The target is an ANTAR domain-containing response regulator from Burkholderia, possibly just one domain of the full protein.

Target sequence: MILAVRPDLLHLSIPWLEDDARPPLIAVTTYESPTILELMLRIDAQSAVTTPVRSFGLLSAMALACHQSRRHDEYRRRIAQLEQRVMSARTLQEAKTLLMQHNAISEEEAYQQIRSQAMERRISINQLAEQIMHAHALLKR

Starting binder, a 66-residue minibinder: SPTYEFRDDDGRLLATVEVRQLAPGVYAFRIRPVSGGRIRILAEDVTPELFDLIMRKQRRVAHLFN

Predicted starting complex, target first:
């Protein structure tokens, strides 16, 4: 293992800095030791700024990190929305299949029944499909 | 943990900053810009006082946090 420049840094626990969203981490170091580079890699630092700190250097690193953090949050939201749409499509297909089996009707007829009932109840087709599958699950057990 | 606010020249909040000393000469910062996103800094030899000075010199750069 590496010769530590500061032994207390080798054992540093930073649970206060840990975040499951993994926002960008900027390291500010003197870069007087190869041990600092290994620490930066261990903590997954996105970028490094050396001391003495120049205001533009630190602020530009922060601006870029902030931009990346906003894009990452947008992607997380888009992924959650896509996952919800996939789950809704699967639930609708299951509800159609259930109606086809119980009423001996075509897929198109099952869809039209779901659509018609959703319109009567003033809810979305996906919401009705969820209600159908929830009610089916309750009756099954 | 100490928390403080950075504001522009019009008094508009730009970001909140939490700071903690982890070891002698080692500080961690958690920064939450008002516009969204989060930033973490792990710094050697950047005290909260020096960080505050750097931010004060750049108050007019509100767009960095928009």
């Amino acid at each position: 293992m590496i010769l530590a420049v500061r032994p207390d840094l080798l054992h540093l626990s930073i649970p206060w800095l840990e975040d499951d969203a993994r926002p960008p981490l900027i390291a500010v170091t003197t870069y007087e030791s190869p041990t600092i580079l290994e620490l930066m890699l261990r903590i997954d630092a996105q970028s490094a700024v050396t001391t003495p700190v120049r205001s533009f250097g630190l602020l530009s690193a922060m601006a870029l990190a902030c931009h990346q953090s906003r894009r990452h949050d947008e992607y997380r939201r888009r992924i959650a929305q896509l996952e919800q749409r996939v789950m809704s499509a699967r639930t609708l297909q299951e509800a159609k299949t259930l109606l086809m089996q119980h009423n001996a009707i075509s897929e198109e007829e099952a869809y039209q029944q779901i659509r018609s009932q959703a319109m009567e109840r003033r809810i979305s087709i996906n919401q009705l499909a969820e209600q159908i599958m929830h009610a089916h699950a309750l009756l099954k057990r | 943990s100490p928390t403080y606010e950075f504001r522009d020249d019009d008094g508009r909040l730009l970001a909140t900053v939490e700071v903690r000393q982890l070891a002698p000469g080692v500080y961690a910062f958690r920064i939450r810009p008002v516009s969204g996103g989060r930033i973490r800094i792990l710094a050697e030899d950047v005290t909260p006082e020096l960080f505050d000075l750097i931010m004060r010199k750049q108050r007019r750069v509100a767009h960095l946090f928009n």

The site combines an exposed target strand around Ile26 and Val28, a neighbouring helix bearing Trp16 and Leu17, and a helical face running from Leu58 to Arg70. The binder pairs its fourth strand with the target strand and lays its helix near Leu58. All structures and outcomes here are computed estimates, and none has been measured. Each design makes three swaps in the binder and is compared with the parent sequence, the best so far.

What happens with arginine 40 to glycine, alanine 43 to lysine and isoleucine 54 to leucine?

Prediction: The modelled interaction gets much weaker, and no reliable pose emerges. In the parent, Arg40 on the pairing strand hydrogen-bonds to the backbone of target Leu17 and Pro23 and lies against Leu25. Glycine cannot supply those side-chain contacts, though changes at Ala43, against target Val28, and Ile54, against target Val53, may also matter.

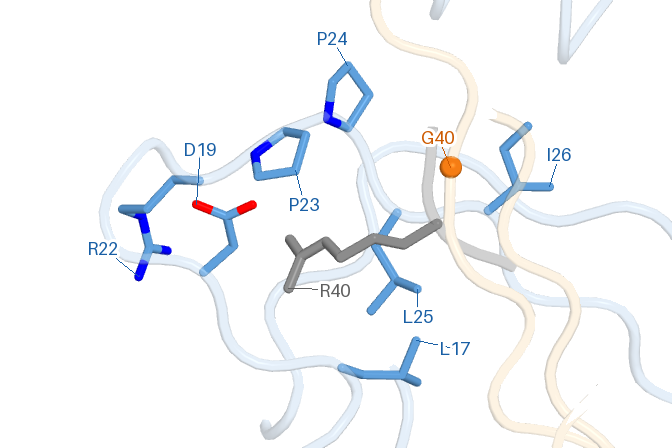
Arginine 40 to glycine near target Leu17, Pro23 and Leu25, with the old side chain gray, the new residue orange and the target blue. Only one of the repeated predictions is pictured each time, with dashes for its possible hydrogen bonds; the discussion ignores those that don't recur across predictions.

How about serine 35 to methionine, arginine 40 to alanine and alanine 43 to isoleucine?

Prediction: This design ranks far lower, with its placement uncertain. Alanine suits a strand better than glycine but still lacks Arg40's reach, and methionine gives up loop residue Ser35's hydrogen bond to target Arg70. Both designs so far also enlarge Ala43, so crowding there is another possible cause.

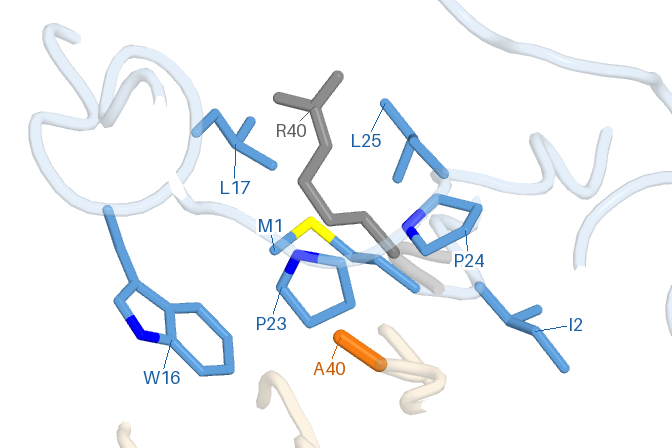
Arginine 40 to alanine beside target Leu17, Pro23 and Leu25.

What follows from alanine 23 to lysine, phenylalanine 51 to glycine and asparagine 66 to threonine?

Prediction: The combination is strongly deleterious and yields no dependable complex. Binder Ala23 and Asn66 only graze the target, whereas Phe51 rests on target Leu58 and Met62. Losing that ring for a residue that destabilizes helices is the likeliest explanation.

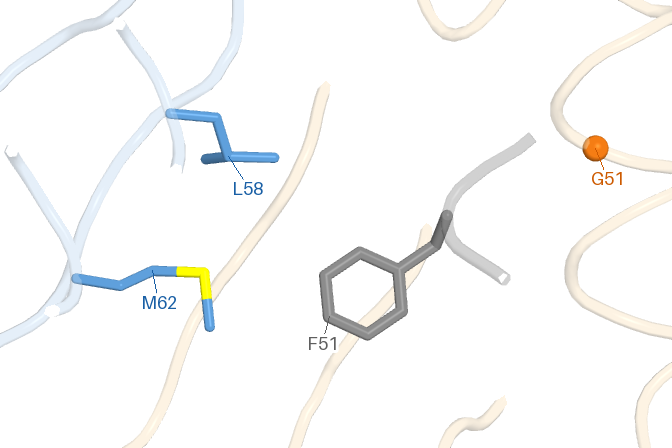
Phenylalanine 51 to glycine, with target Leu58 and Met62.

What do arginine 30 to leucine, isoleucine 39 to leucine and leucine 42 to methionine do?

Prediction: The design ranks lower and its pose is unresolved. Leucine cannot reproduce Arg30's hydrogen bond to the backbone of target Trp16. On the pairing strand, Ile39 meets target Ile26, Met62 and Cys66, and Leu42 meets target Leu17. Their replacements remain hydrophobic, but may fit differently.

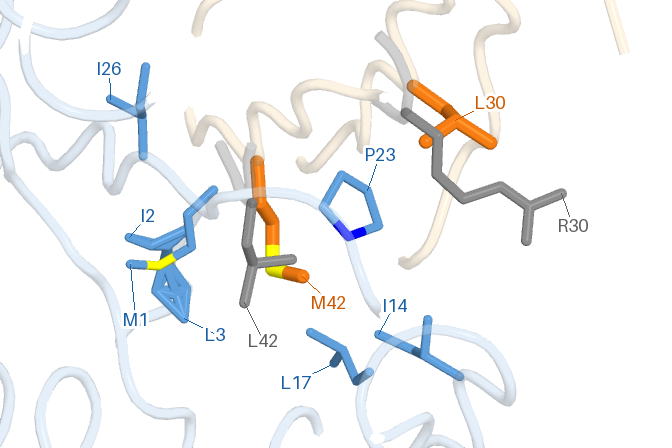
Leucine 42 to methionine and arginine 30 to leucine near target Ile14, Leu17 and Ile26.

How does the binder fare with arginine 20 to lysine, glutamate 44 to histidine and asparagine 66 to serine?

Prediction: Modelled binding weakens sharply, leaving no trustworthy pose. Binder Arg20 lies on target Trp16, Glu44 pairs through its backbone with target Val28, and Asn66 is peripheral. These contacts do not readily explain so large a drop.

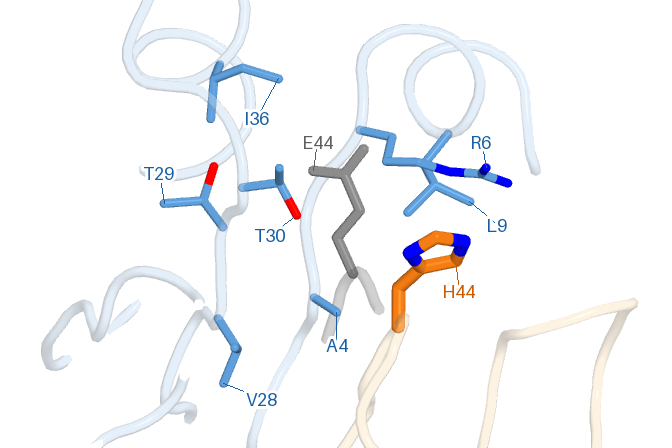
Glutamate 44 to histidine among target Leu9, Val28, Thr29 and Ile36.

What comes of glycine 37 to alanine, isoleucine 54 to valine and leucine 64 to arginine?

Prediction: The design ranks far lower and cannot be placed with confidence. Binder Gly37 hardly engages the target, but helix residues Ile54 and Leu64 cover target Val53 and Leu59, respectively. Shortening one and charging the other may spoil that nonpolar face.

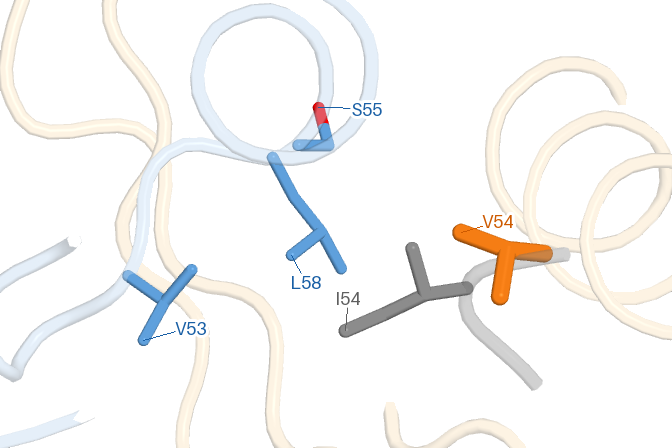
Isoleucine 54 to valine beside target Val53, Ser55 and Leu58.

What about alanine 28 to valine, serine 35 to asparagine and isoleucine 39 to tyrosine?

Prediction: The modelled interaction gets far weaker, with no settled arrangement. Binder Ala28 sits against target Trp16 and Leu17, and Ile39 nestles among target Ile26, Met62, Ala65 and Cys66. Either spot may lack room for more bulk, and asparagine could disturb Ser35's bond to target Arg70.

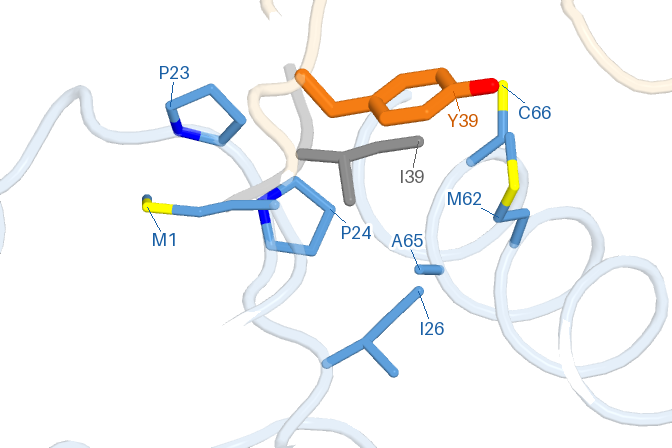
Isoleucine 39 to tyrosine among target Ile26, Met62, Ala65 and Cys66.

What is the effect of leucine 22 to phenylalanine, phenylalanine 29 to leucine and leucine 64 to phenylalanine?

Prediction: These swaps are strongly deleterious, and the pose is in doubt. Binder Leu22 touches target Leu12 and Ile14, while Leu64 touches target Leu59 and Ala63, surfaces that rigid rings may fit poorly. Phe29 makes little target contact, so its replacement could act through the binder's fold.

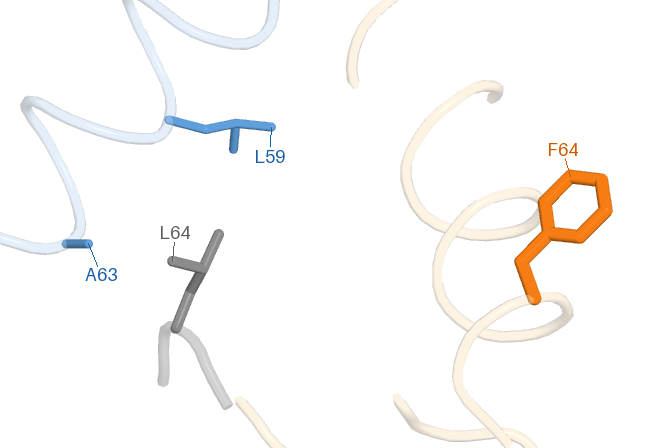
Leucine 64 to phenylalanine, with target Leu59 and Ala63.

Where do isoleucine 31 to tyrosine, isoleucine 39 to leucine and isoleucine 41 to threonine lead?

Prediction: The design falls far below the parent, without a credible pose. All three binder isoleucines sit on strands near target Met62, although Ile31 only brushes it. Adding hydroxyl groups and moving a side-chain branch could disrupt this hydrophobic cluster.

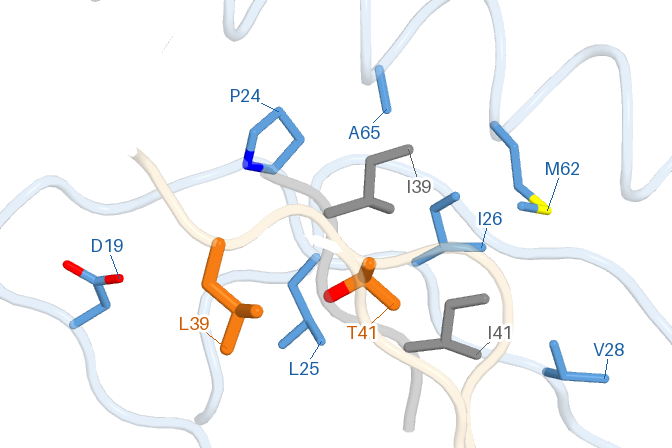
Isoleucine 39 to leucine and isoleucine 41 to threonine near target Ile26, Val28 and Met62.

What happens with proline 33 to phenylalanine, glycine 37 to glutamate and lysine 57 to glutamine?

Prediction: The modelled interaction gets much stronger, and this becomes the parent sequence. Phe33 keeps proline's contact with target Cys66. Glu37, on the pairing strand, lies against target Cys66 and Ser69 and forms a salt bridge with Arg70, which loses its hydrogen bonds to binder Ser35 and Gly36. In the helix, Lys57 had no steady partner, but Gln57 hydrogen-bonds to target Ser55 and touches Leu58 and Leu59. The new polar pairings plausibly help, though no swap is tested alone.

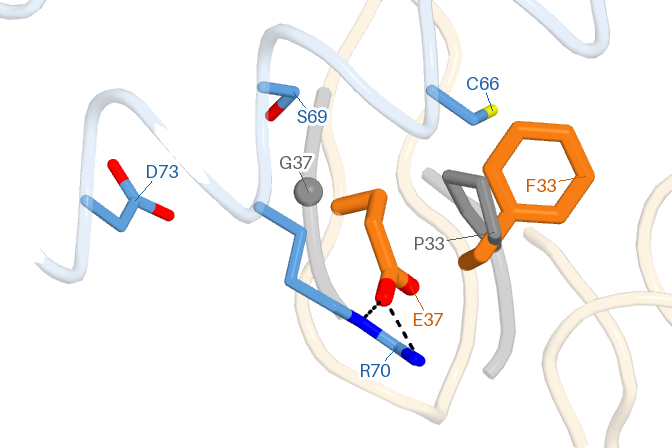
Glycine 37 to glutamate and proline 33 to phenylalanine near target Cys66, Ser69 and Arg70.

How do valine 19 to phenylalanine, arginine 20 to phenylalanine and isoleucine 31 to phenylalanine compare?

Prediction: The set is about neutral, so the parent stays. Phe20 takes over arginine's contact with target Trp16, Phe31 meets target Met62 more fully, and Phe19 finds no steady partner. Binder Leu22 and Arg40 gain contact with Trp16, but Glu18 loses it and Asp45 loses a hydrogen bond to target Thr30. Gains and losses may cancel.

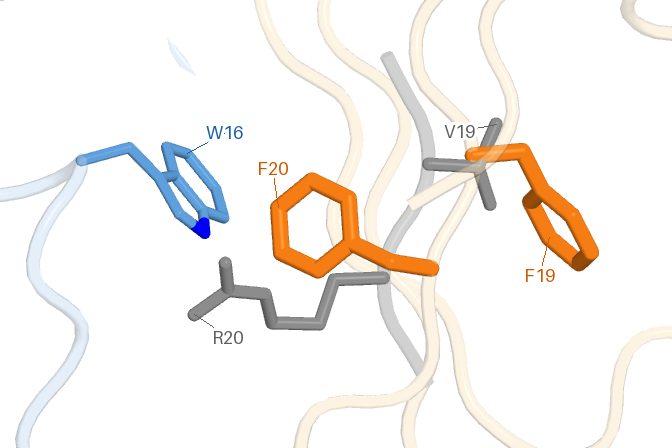
Arginine 20 to phenylalanine and valine 19 to phenylalanine beside target Trp16.

What results from proline 24 to glutamate, valine 26 to leucine and glycine 36 to tyrosine?

Prediction: The design ranks far lower, with no clear docking position. Binder Val26 contacts target Leu9, while Pro24 and Gly36 only skim target Arg6 and Asp73, respectively. Proline and glycine often shape turns, so the damage may lie in backbone geometry.

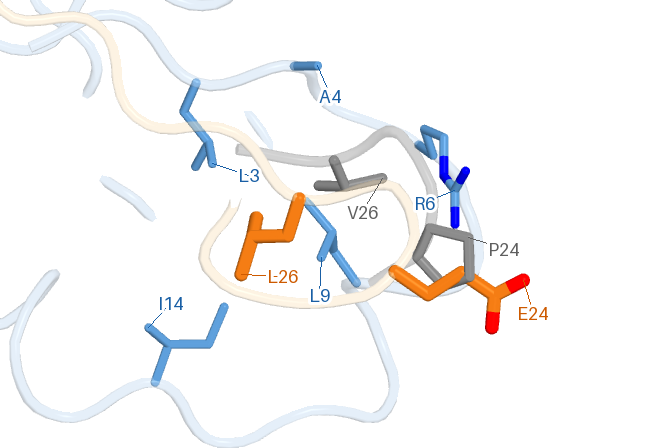
Valine 26 to leucine and proline 24 to glutamate near target Arg6, Leu9 and Ile14.

How about arginine 30 to tryptophan, isoleucine 41 to methionine and glutamine 57 to glutamate?

Prediction: Modelled binding is much weaker and the pose unreliable. Tryptophan may be unable to copy Arg30's bond to the backbone of target Trp16, and methionine reshapes Ile41's fit against target Ile26 and Met62. Unlike Gln57, glutamate has no side-chain hydrogen-bond donor to offer target Ser55.

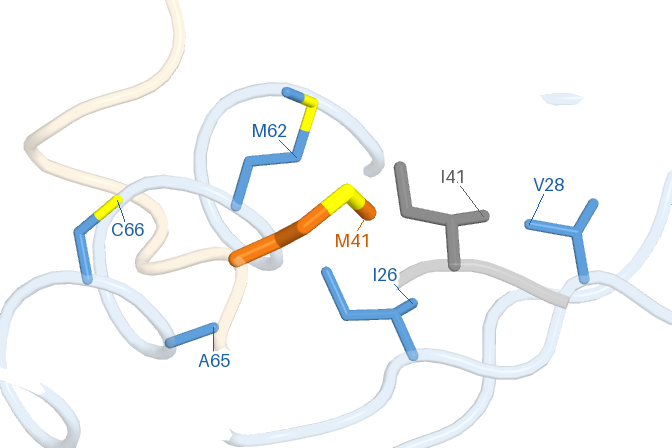
Isoleucine 41 to methionine near target Ile26, Val28 and Met62.

What do serine 35 to asparagine, isoleucine 39 to leucine and isoleucine 54 to alanine bring?

Prediction: They are strongly deleterious, and no convincing complex forms. Binder Ser35 now scarcely reaches the target, but alanine trims away Ile54's contact with target Leu58. Ile39 lies against target Met62, Ala65 and Cys66. Every design with leucine there has ranked lower, suggesting a preference for isoleucine's shape, though other swaps always accompany it.

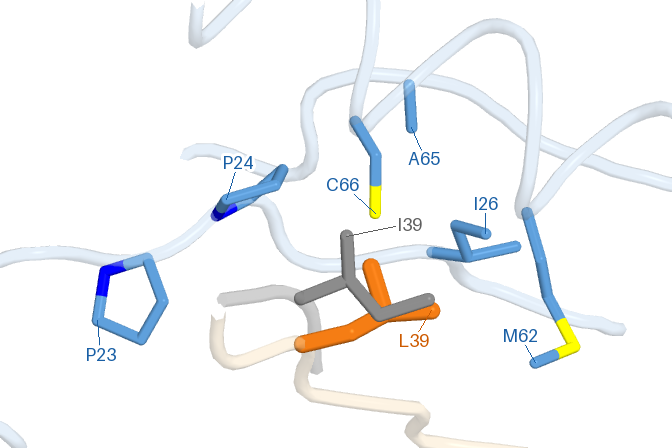
Isoleucine 39 to leucine among target Ile26, Met62, Ala65 and Cys66.

What follows from glutamate 44 to isoleucine, leucine 50 to aspartate and valine 61 to asparagine?

Prediction: The design ranks higher and becomes the parent sequence. Ile44 keeps the backbone pairing with target Val28 and trades glutamate's hydrogen bonds to Thr29 and Thr30 for nonpolar contact with Leu9, Thr29 and Ile36. In the helix, Asp50 gives up leucine's contact with target Val53. Val61 touched target Met62, Ala63 and Cys66, whereas Asn61 meets Leu59 and hydrogen-bonds to Ser60 and the Phe56 backbone. The pose also shifts, taking binder Phe33 from target Cys66 to Leu59 and Met62, so the gain may reflect the whole rearrangement.

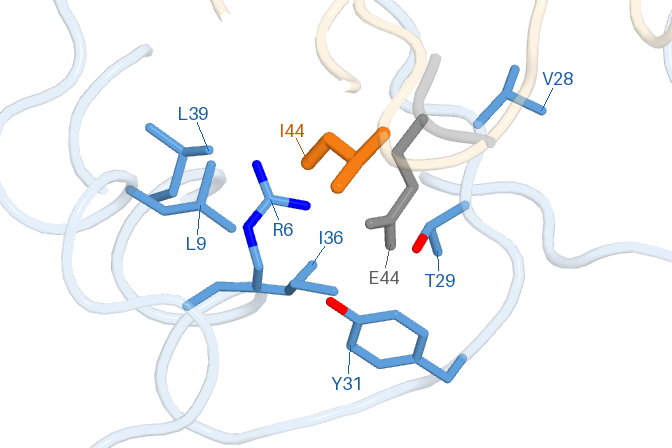
Glutamate 44 to isoleucine among target Leu9, Val28, Thr29 and Ile36.

What is the effect of leucine 22 to arginine, phenylalanine 33 to arginine and arginine 60 to glycine?

Prediction: The modelled interaction gets far weaker, and the placement is doubtful. Charges replace binder Leu22, against target Ile14, and Phe33, against target Leu59 and Met62, probably a poor match for those nonpolar partners. Glycine also removes Arg60's hydrogen bond to the backbone of target Ser55 and may loosen the helix.

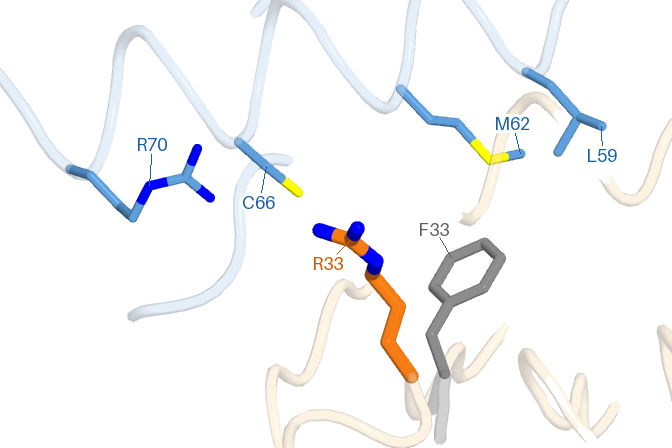
Phenylalanine 33 to arginine near target Leu59, Met62, Cys66 and Arg70.

The best design overall carries Phe33, Glu37, Ile44, Asp50, Gln57 and Asn61. It ranks far above the start, with a confidently predicted interface.

Final binder: SPTYEFRDDDGRLLATVEVRQLAPGVYAFRIRFVSGERIRILAIDVTPEDFDLIMRQQRRNAHLFN

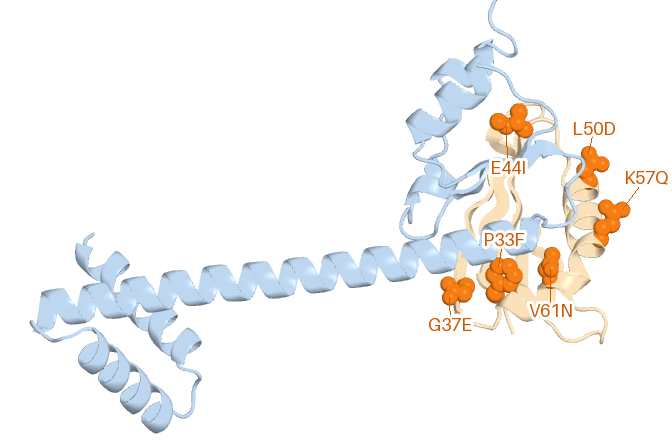
The final complex, with the target pale blue, the binder pale orange and side chains that differ from the start as orange spheres.

What does this target want from a binder? Swaps come in groups, so individual preferences are inferences. The predictions favor a strand that pairs with target Pro24, Ile26 and Val28, flanked by well-fitted hydrophobic residues: binder Ile39, Ile41 and Phe33 around target Met62, Leu42 by Leu17, and Ile44 by Leu9 and Ile36. They favor binder Arg30 and Arg40 for reaching the target backbone around Trp16 and Leu17, and Glu37 opposite target Arg70. On the binder helix, they favor nonpolar Phe51, Ile54 and Leu64 along the target's Val53 to Ala63 stretch, with Asn61 hydrogen-bonding nearby. They weigh against stripping away those arginines, putting glycine in the helix, setting charges against nonpolar patches, and assuming that similar hydrophobic side chains are interchangeable.